User: The target is a PE-PPE domain-containing protein from Rhodococcus.

Target sequence: MRIVGFSQGAAVAGDVLADLAHASDRPADLSGLLIADARTSGTGAEVVVPAALPGISPSGARAGFGDVPVATLCAAGDAVCDMVDPLSDPTGAAGRIEGYCALRQHYSTPVVDGVPFVDAMVALVEHPRTTEVRIVP

Starting nanobody, numbered sequentially along the chain: EVQLVESGGGLVQPGRSLTLSCAASGSTSGAIYLGWYRQAPGKQRELVAAIFFSRIIYADSVKGRFTISRDNAKNSIYLQMNSLRPEDTALYYCARADINGDITFYWGQGTQVTVSS

Here is the predicted structure of the unmutated complex.
Amino acid sequence: MRIVGFSQGAAVAGDVLADLAHASDRPADLSGLLIADARTSGTGAEVVVPAALPGISPSGARAGFGDVPVATLCAAGDAVCDMVDPLSDPTGAAGRIEGYCALRQHYSTPVVDGVPFVDAMVALVEHPRTTEVRIVP
Amino acid sequence: EVQLVESGGGLVQPGRSLTLSCAASGSTSGAIYLGWYRQAPGKQRELVAAIFFSRIIYADSVKGRFTISRDNAKNSIYLQMNSLRPEDTALYYCARADINGDITFYWGQGTQVTVSS
Repeated sequence: MRIVGFSQGAAVAGDVLADLAHASDRPADLSGLLIADARTSGTGAEVVVPAALPGISPSGARAGFGDVPVATLCAAGDAVCDMVDPLSDPTGAAGRIEGYCALRQHYSTPVVDGVPFVDAMVALVEHPRTTEVRIVP
Repeated sequence: EVQLVESGGGLVQPGRSLTLSCAASGSTSGAIYLGWYRQAPGKQRELVAAIFFSRIIYADSVKGRFTISRDNAKNSIYLQMNSLRPEDTALYYCARADINGDITFYWGQGTQVTVSS
């Protein structure tokens, strides 16, 4: 079973992957590909944004994926998956918010490890491995 | 879905004051960023002032003259503009960013501020 998600869909797909990875009836050959995941460990907006204001309730970090191979892809500076703590680095966090729409238009054109992004995605689906890739937009 | 509506723009003489208002309707909370931007003809849109969590950010060109504030009970933000100058002439936009597994950015249609003698 291969589960793939992008942006808001990556947040959902990642939650499903984490639940299945720890389930007693876990599917055989489970793997995942998450693109722009807001719950990316250490840098996802749902992880680093504090619940300091009314109406802000970030989901936080996931339990990990165990030995399930999950690849995560994130454009450097993407406010969803490559956010910084707005309390310790307010300028960096604000800049990511301000640049968000322009950066998101570039996910179809970046190069990953010398290959087009689409070809890198296909390779990760065909040969699942645990990796965390920051792509230059 | 959130809709943002600006008001309070107009024609004023240099040195005078205006207060801009931005009312949000639709969805309730989740805002991580509330801001005012402006765009003069032939120029890029620029940040004027923002509330980012508990921090307030001002463009250098407006520090000491402009004040951003919010009223959570009215779901509104304000921009008090004092000592207005001709270079403050622009279309002023309210902006909001929400988080909910993604970042969703909302913009108003803008309110015109013209500072002219």

Expert: All structures and outcomes here are computed, not measured, with each effect drawn from comparing how a model rates the predicted interfaces.

User: What does F52V do? In the binder's CDR2, Phe52 rests against target Pro86, Ala93, Ala94 and Ile97.

Expert: This candidate is predicted to bind better and becomes the working design. Val52 keeps only the alanine contacts, while binder Arg55 gains target Leu87. A smaller side chain may let the loop settle more comfortably against the target helix.

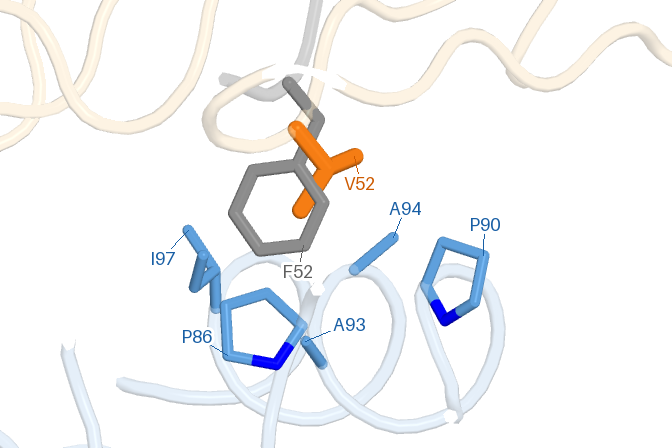
F52V, with the old side chain gray, the new one orange, and target Pro86, Pro90, Ala93, Ala94 and Ile97 blue. Throughout, dashed lines are the polar contacts of just the one model drawn; some don't hold up in repeat predictions, and the text doesn't count them.

User: Binder Ile57, also in CDR2, leans on target Pro90. How does I57Y fare?

Expert: It is far less likely to bind, by the model, so Ile57 stays. No reliable binding arrangement emerges, though a ring may simply be too bulky beside Pro90.

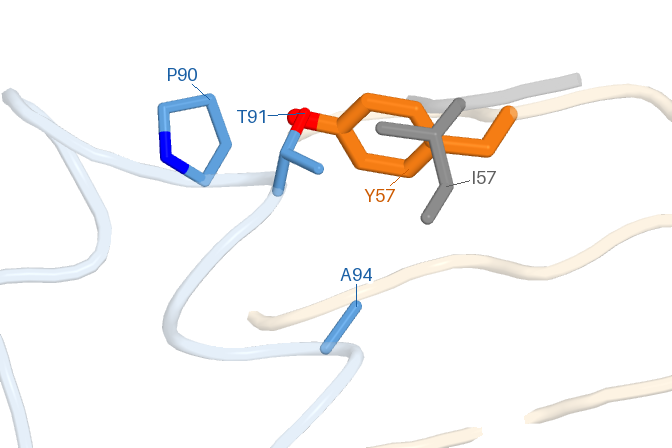
I57Y beside target Pro90, Thr91 and Ala94.

User: What about I32Y in CDR1, where Ile32 only grazes target Ile56 and Ile97?

Expert: Predicted binding is about the same, and Ile32 remains. Tyr32 lies against target Val49 and Ile56, but binder Val52 loses target Ala93, perhaps offsetting the gain.

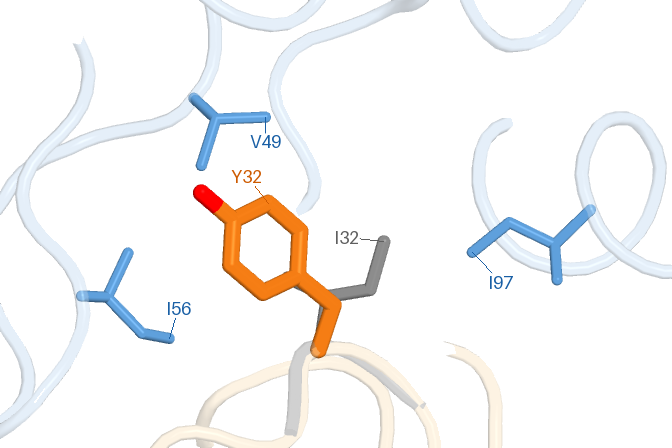
I32Y with target Val49, Ile56 and Ile97.

User: Arg55 in CDR2 touches target Leu87 and Pro90 and hydrogen-bonds to the Leu87 backbone. What happens with R55K?

Expert: The model finds it about as likely to bind, so Arg55 is kept. Lys55 touches both residues without the hydrogen bond, suggesting that this bond adds little.

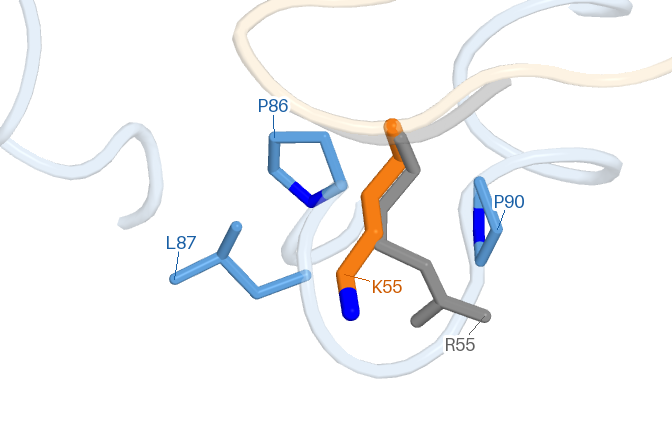
R55K near target Pro86, Leu87 and Pro90.

User: And F105M in CDR3, where Phe105 sits against target Ile97?

Expert: Binding is predicted to be better, and Met105 joins the working design. It also meets Ile97, so the contacts don't explain the gain. A flexible hydrophobic chain might fit this helix more easily than a rigid ring.

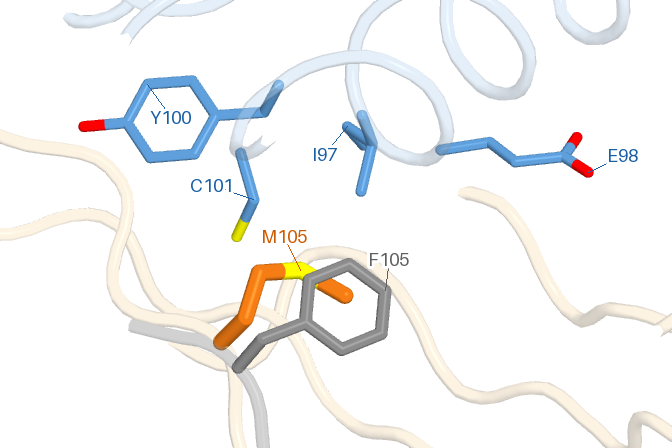
F105M with target Ile97, Glu98, Tyr100 and Cys101.

User: Ala31 in CDR1 just brushes target Ile56. What does A31T do?

Expert: The candidate is predicted to bind worse and is dropped. Thr31 only skims target Leu53 and Ile56, while binder Ile32 loses target Ile56 and binder Ile99 loses target Ala45. The branched side chain may nudge the loops out of place.

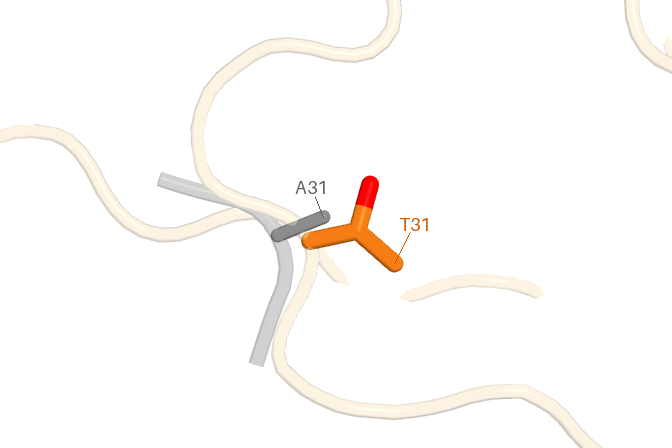
A31T, with no target residue close enough to be drawn.

User: What about S54R? Ser54 in CDR2 lightly touches target Leu53 and Leu87.

Expert: Predicted binding hardly moves, so the change is not carried forward. Arg54 reaches Leu87 but forms no salt bridge, and that contact alone seems to offer little.

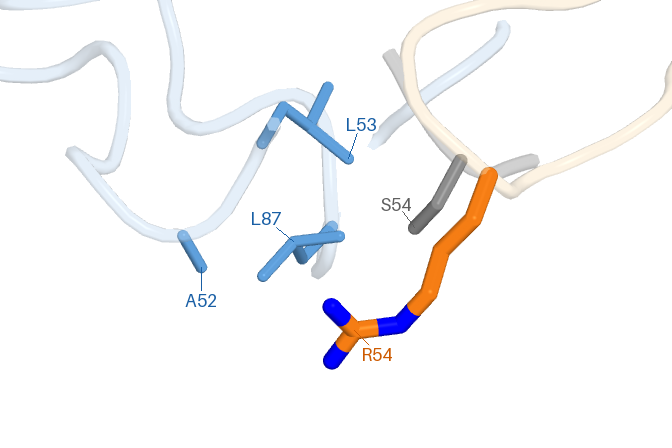
S54R near target Ala52, Leu53 and Leu87.

User: And S54T, replacing that same lightly touching serine?

Expert: This one is more likely to bind, by the model, and enters the working design. Thr54 settles against target Leu53, probably because its extra methyl group suits the leucine's nonpolar surface.

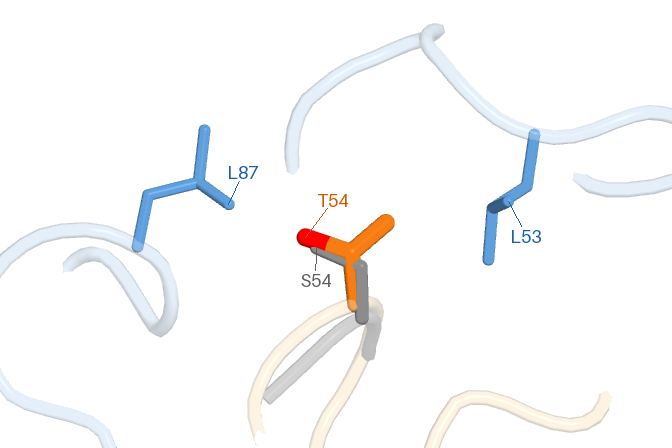
S54T with target Leu53 and Leu87.

User: How do G30R and D102Y fare together? Gly30 in CDR1 shares a backbone hydrogen bond with target Gly55. Asp102 in CDR3 hydrogen-bonds to target Ser7 and Tyr100, touches Gln8 and forms a salt bridge with Arg104.

Expert: The pair is predicted to bind worse, and neither is kept. Arg30 loses the backbone bond, and Tyr102 retains only the Gln8 contact. Either loss of polar pairing could be responsible.

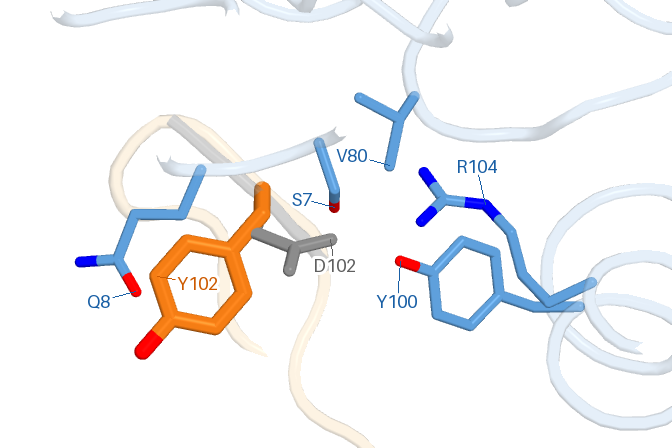
D102Y among target Ser7, Gln8, Val80, Tyr100 and Arg104.

User: What about G101H with D102H? Binder Gly101 hydrogen-bonds through its backbone to target Glu46, and Asp102 has the partners just described.

Expert: By the model, this candidate is less likely to bind, so it is set aside. His101 keeps its bond and adds target Ala11. His102 keeps the hydrogen bonds but not the salt bridge, and binder Asn100 loses its backbone bond to target Gln8. The missing negative charge is a plausible cause, though bulk at 101 may contribute.

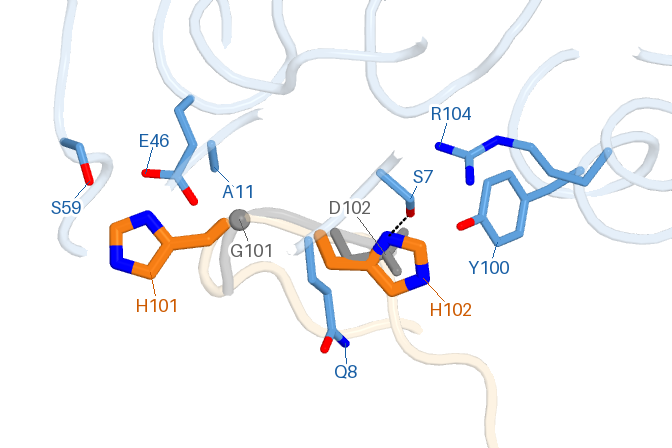
G101H and D102H with target Ser7, Gln8, Ala11, Glu46, Tyr100 and Arg104.

User: Binder Val52 now rests on target Pro90. What does V52Y do?

Expert: Predicted binding is far worse, and Val52 stays. The model cannot place this candidate with confidence. Since valine also outranks phenylalanine here, the site probably has little room for a ring.

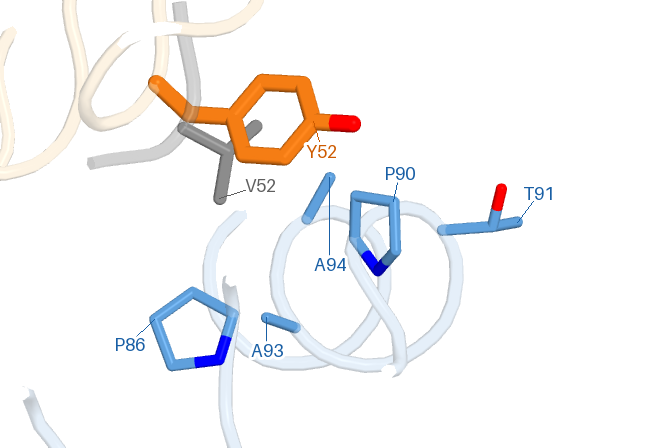
V52Y near target Pro86, Pro90, Thr91, Ala93 and Ala94.

User: And I103K? Ile103 in CDR3 nestles against target Ala79, Val80 and Tyr100.

Expert: The model makes it far less likely to bind, so Ile103 is retained. There is no dependable complex to inspect, but burying a charge in this hydrophobic patch would probably be costly.

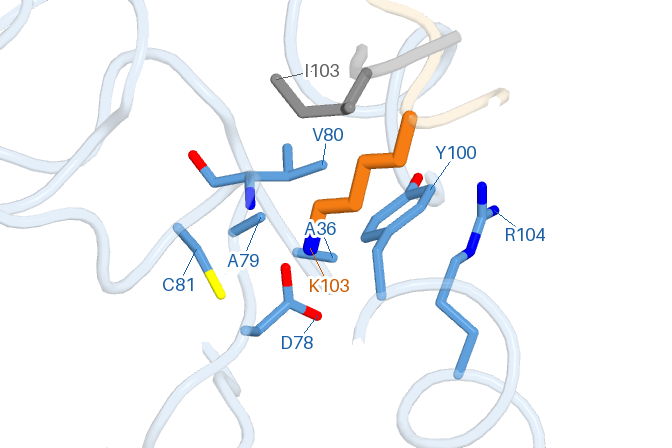
I103K laid onto the earlier design's pose, with target Asp78, Ala79, Val80, Tyr100 and Arg104.

User: What about F53Q plus I99L? Phe53 in CDR2 spans target Val49, Pro50, Ala52, Leu53, Ile56, Pro86 and Leu87, while Ile99 in CDR3 touches target Ala45 and Glu46.

Expert: The candidate is predicted to bind better, and both changes join the working design. Gln53 keeps Pro50, Ile56 and Pro86 and hydrogen-bonds to the Pro50 backbone. Leu99 holds the old contacts and adds Val49. Either the new bond or the added hydrophobic contact could account for this.

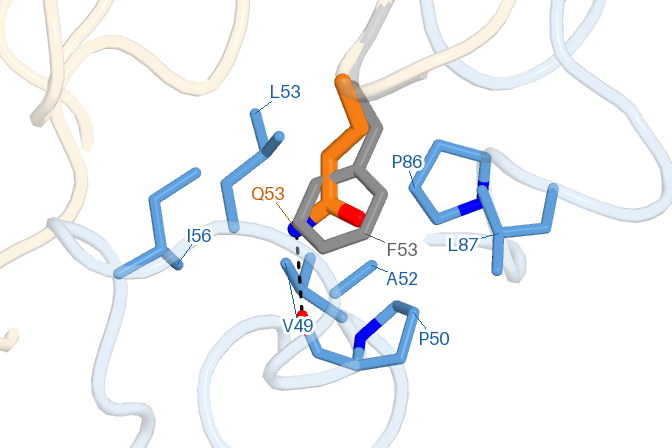
F53Q with target Val49, Pro50, Leu53, Ile56 and Pro86.

User: How about D102K with I103V? Binder Asp102 still engages target Ser7, Gln8, Tyr100 and Arg104, and binder Ile103 meets target Ala79, Val80 and Tyr100.

Expert: Worse binding is predicted, and both are discarded. Val103 keeps its contacts and adds a backbone hydrogen bond to Tyr100, but Lys102 holds only Gln8. A positive charge near Arg104 is the likelier culprit, although the changes are not separated.

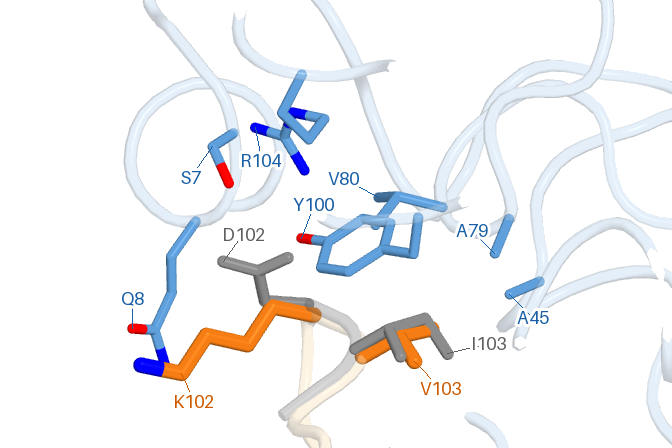
D102K and I103V with target Ser7, Gln8, Ala79, Val80, Tyr100 and Arg104.

User: What do I32L and G101S do together? Binder Ile32 contacts target Ile56, and binder Gly101 has its backbone bond to target Glu46.

Expert: They leave predicted binding roughly level, so the working design stands. Leu32 trades Ile56 for target Val49 and Ile97, and Ser101 preserves the bond. Both modest changes appear tolerated, unless their effects cancel.

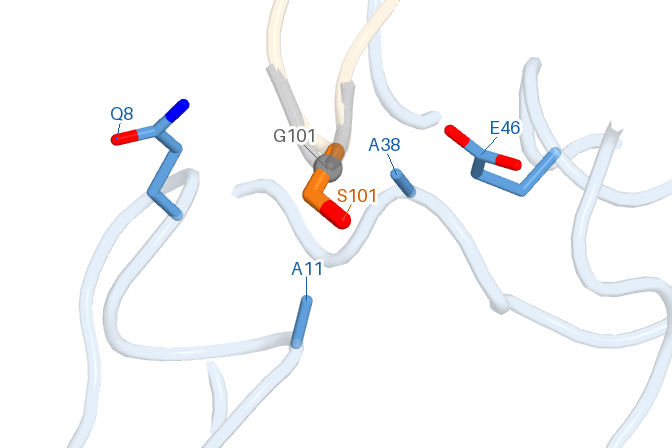
G101S near target Gln8, Ala11, Ala38 and Glu46.

User: And Q53F? Binder Gln53 touches target Pro50, Ile56 and Pro86 and bonds to the Pro50 backbone.

Expert: It is about equally likely to bind, by the model, and Gln53 stays. Phe53 regains its broad hydrophobic footprint, which may make up for the lost bond. This points to I99L as the main source of the earlier paired gain.

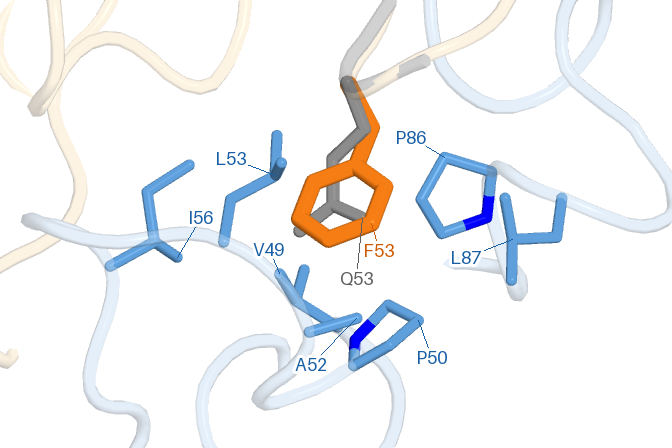
Q53F with target Val49, Pro50, Ala52, Leu53, Ile56, Pro86 and Leu87.

User: What happens with I32R, given that binder Ile32 lies against target Ile56?

Expert: This candidate is predicted to bind far worse and is not kept. Arg32 forms a salt bridge with target Glu46, bonds to the Val49 backbone and touches Ala51. However, it leaves Ile56, binder Gln53 loses its packing against target Pro50 and Ile56, and binder Val52 loses target Pro90. Accommodating the long, charged chain seems to cost more than the new bonds repay.

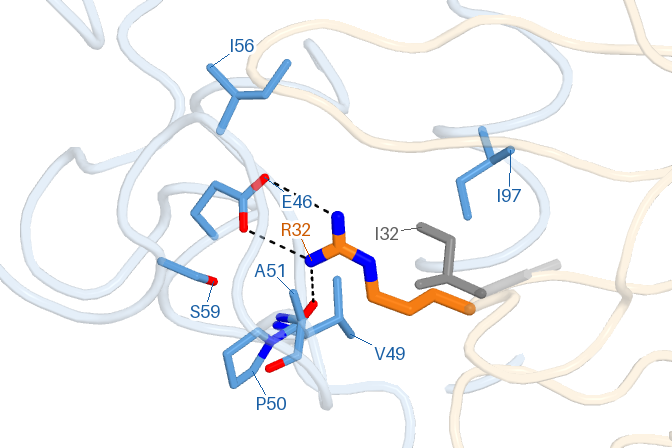
I32R with target Glu46, Val49, Pro50, Ala51 and Ile56.

User: Which design ranks highest overall?

Expert: The working design with F52V, F53Q, S54T, I99L and F105M does. It is predicted to bind far better than the start, with a confidently modelled interface.

Its sequence: EVQLVESGGGLVQPGRSLTLSCAASGSTSGAIYLGWYRQAPGKQRELVAAIVQTRIIYADSVKGRFTISRDNAKNSIYLQMNSLRPEDTALYYCARADLNGDITMYWGQGTQVTVSS

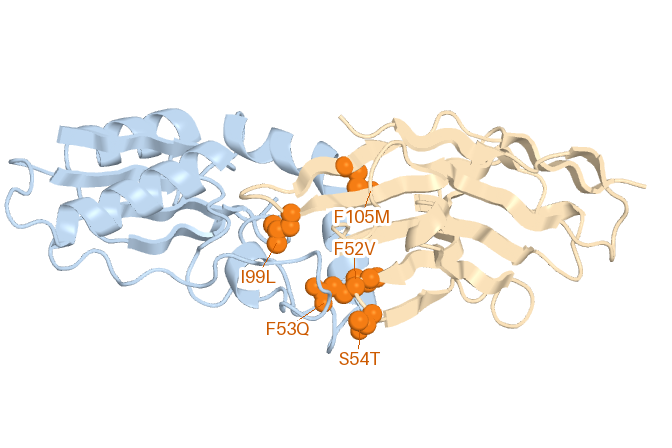
The final complex, with the target pale blue, the binder pale orange and the side chains that differ from the start as orange spheres.

User: What does this target want from a binder?

Expert: The predictions favor an interface carried by CDR2 and CDR3. In CDR3, that means leucine at 99 against target Ala45, Glu46 and Val49, a hydrophobic residue at 103 against Ala79, Val80 and Tyr100, and methionine at 105 against Ile97. Aspartate at 102 appears preferred opposite target Arg104, although it is only ever replaced alongside another change.

In CDR2, they favor compact valine at 52 and isoleucine at 57 near target Pro90, with threonine at 54 against target Leu53. Binder position 53 accepts glutamine or phenylalanine, and 55 accepts arginine or lysine. In CDR1, alanine suits 31 better than threonine, and 32 suits an uncharged, largely hydrophobic side chain.

They argue against aromatic rings at binder position 52, tyrosine at 57, positive charges at 32 or 103, and probably giving up the negative charge at 102.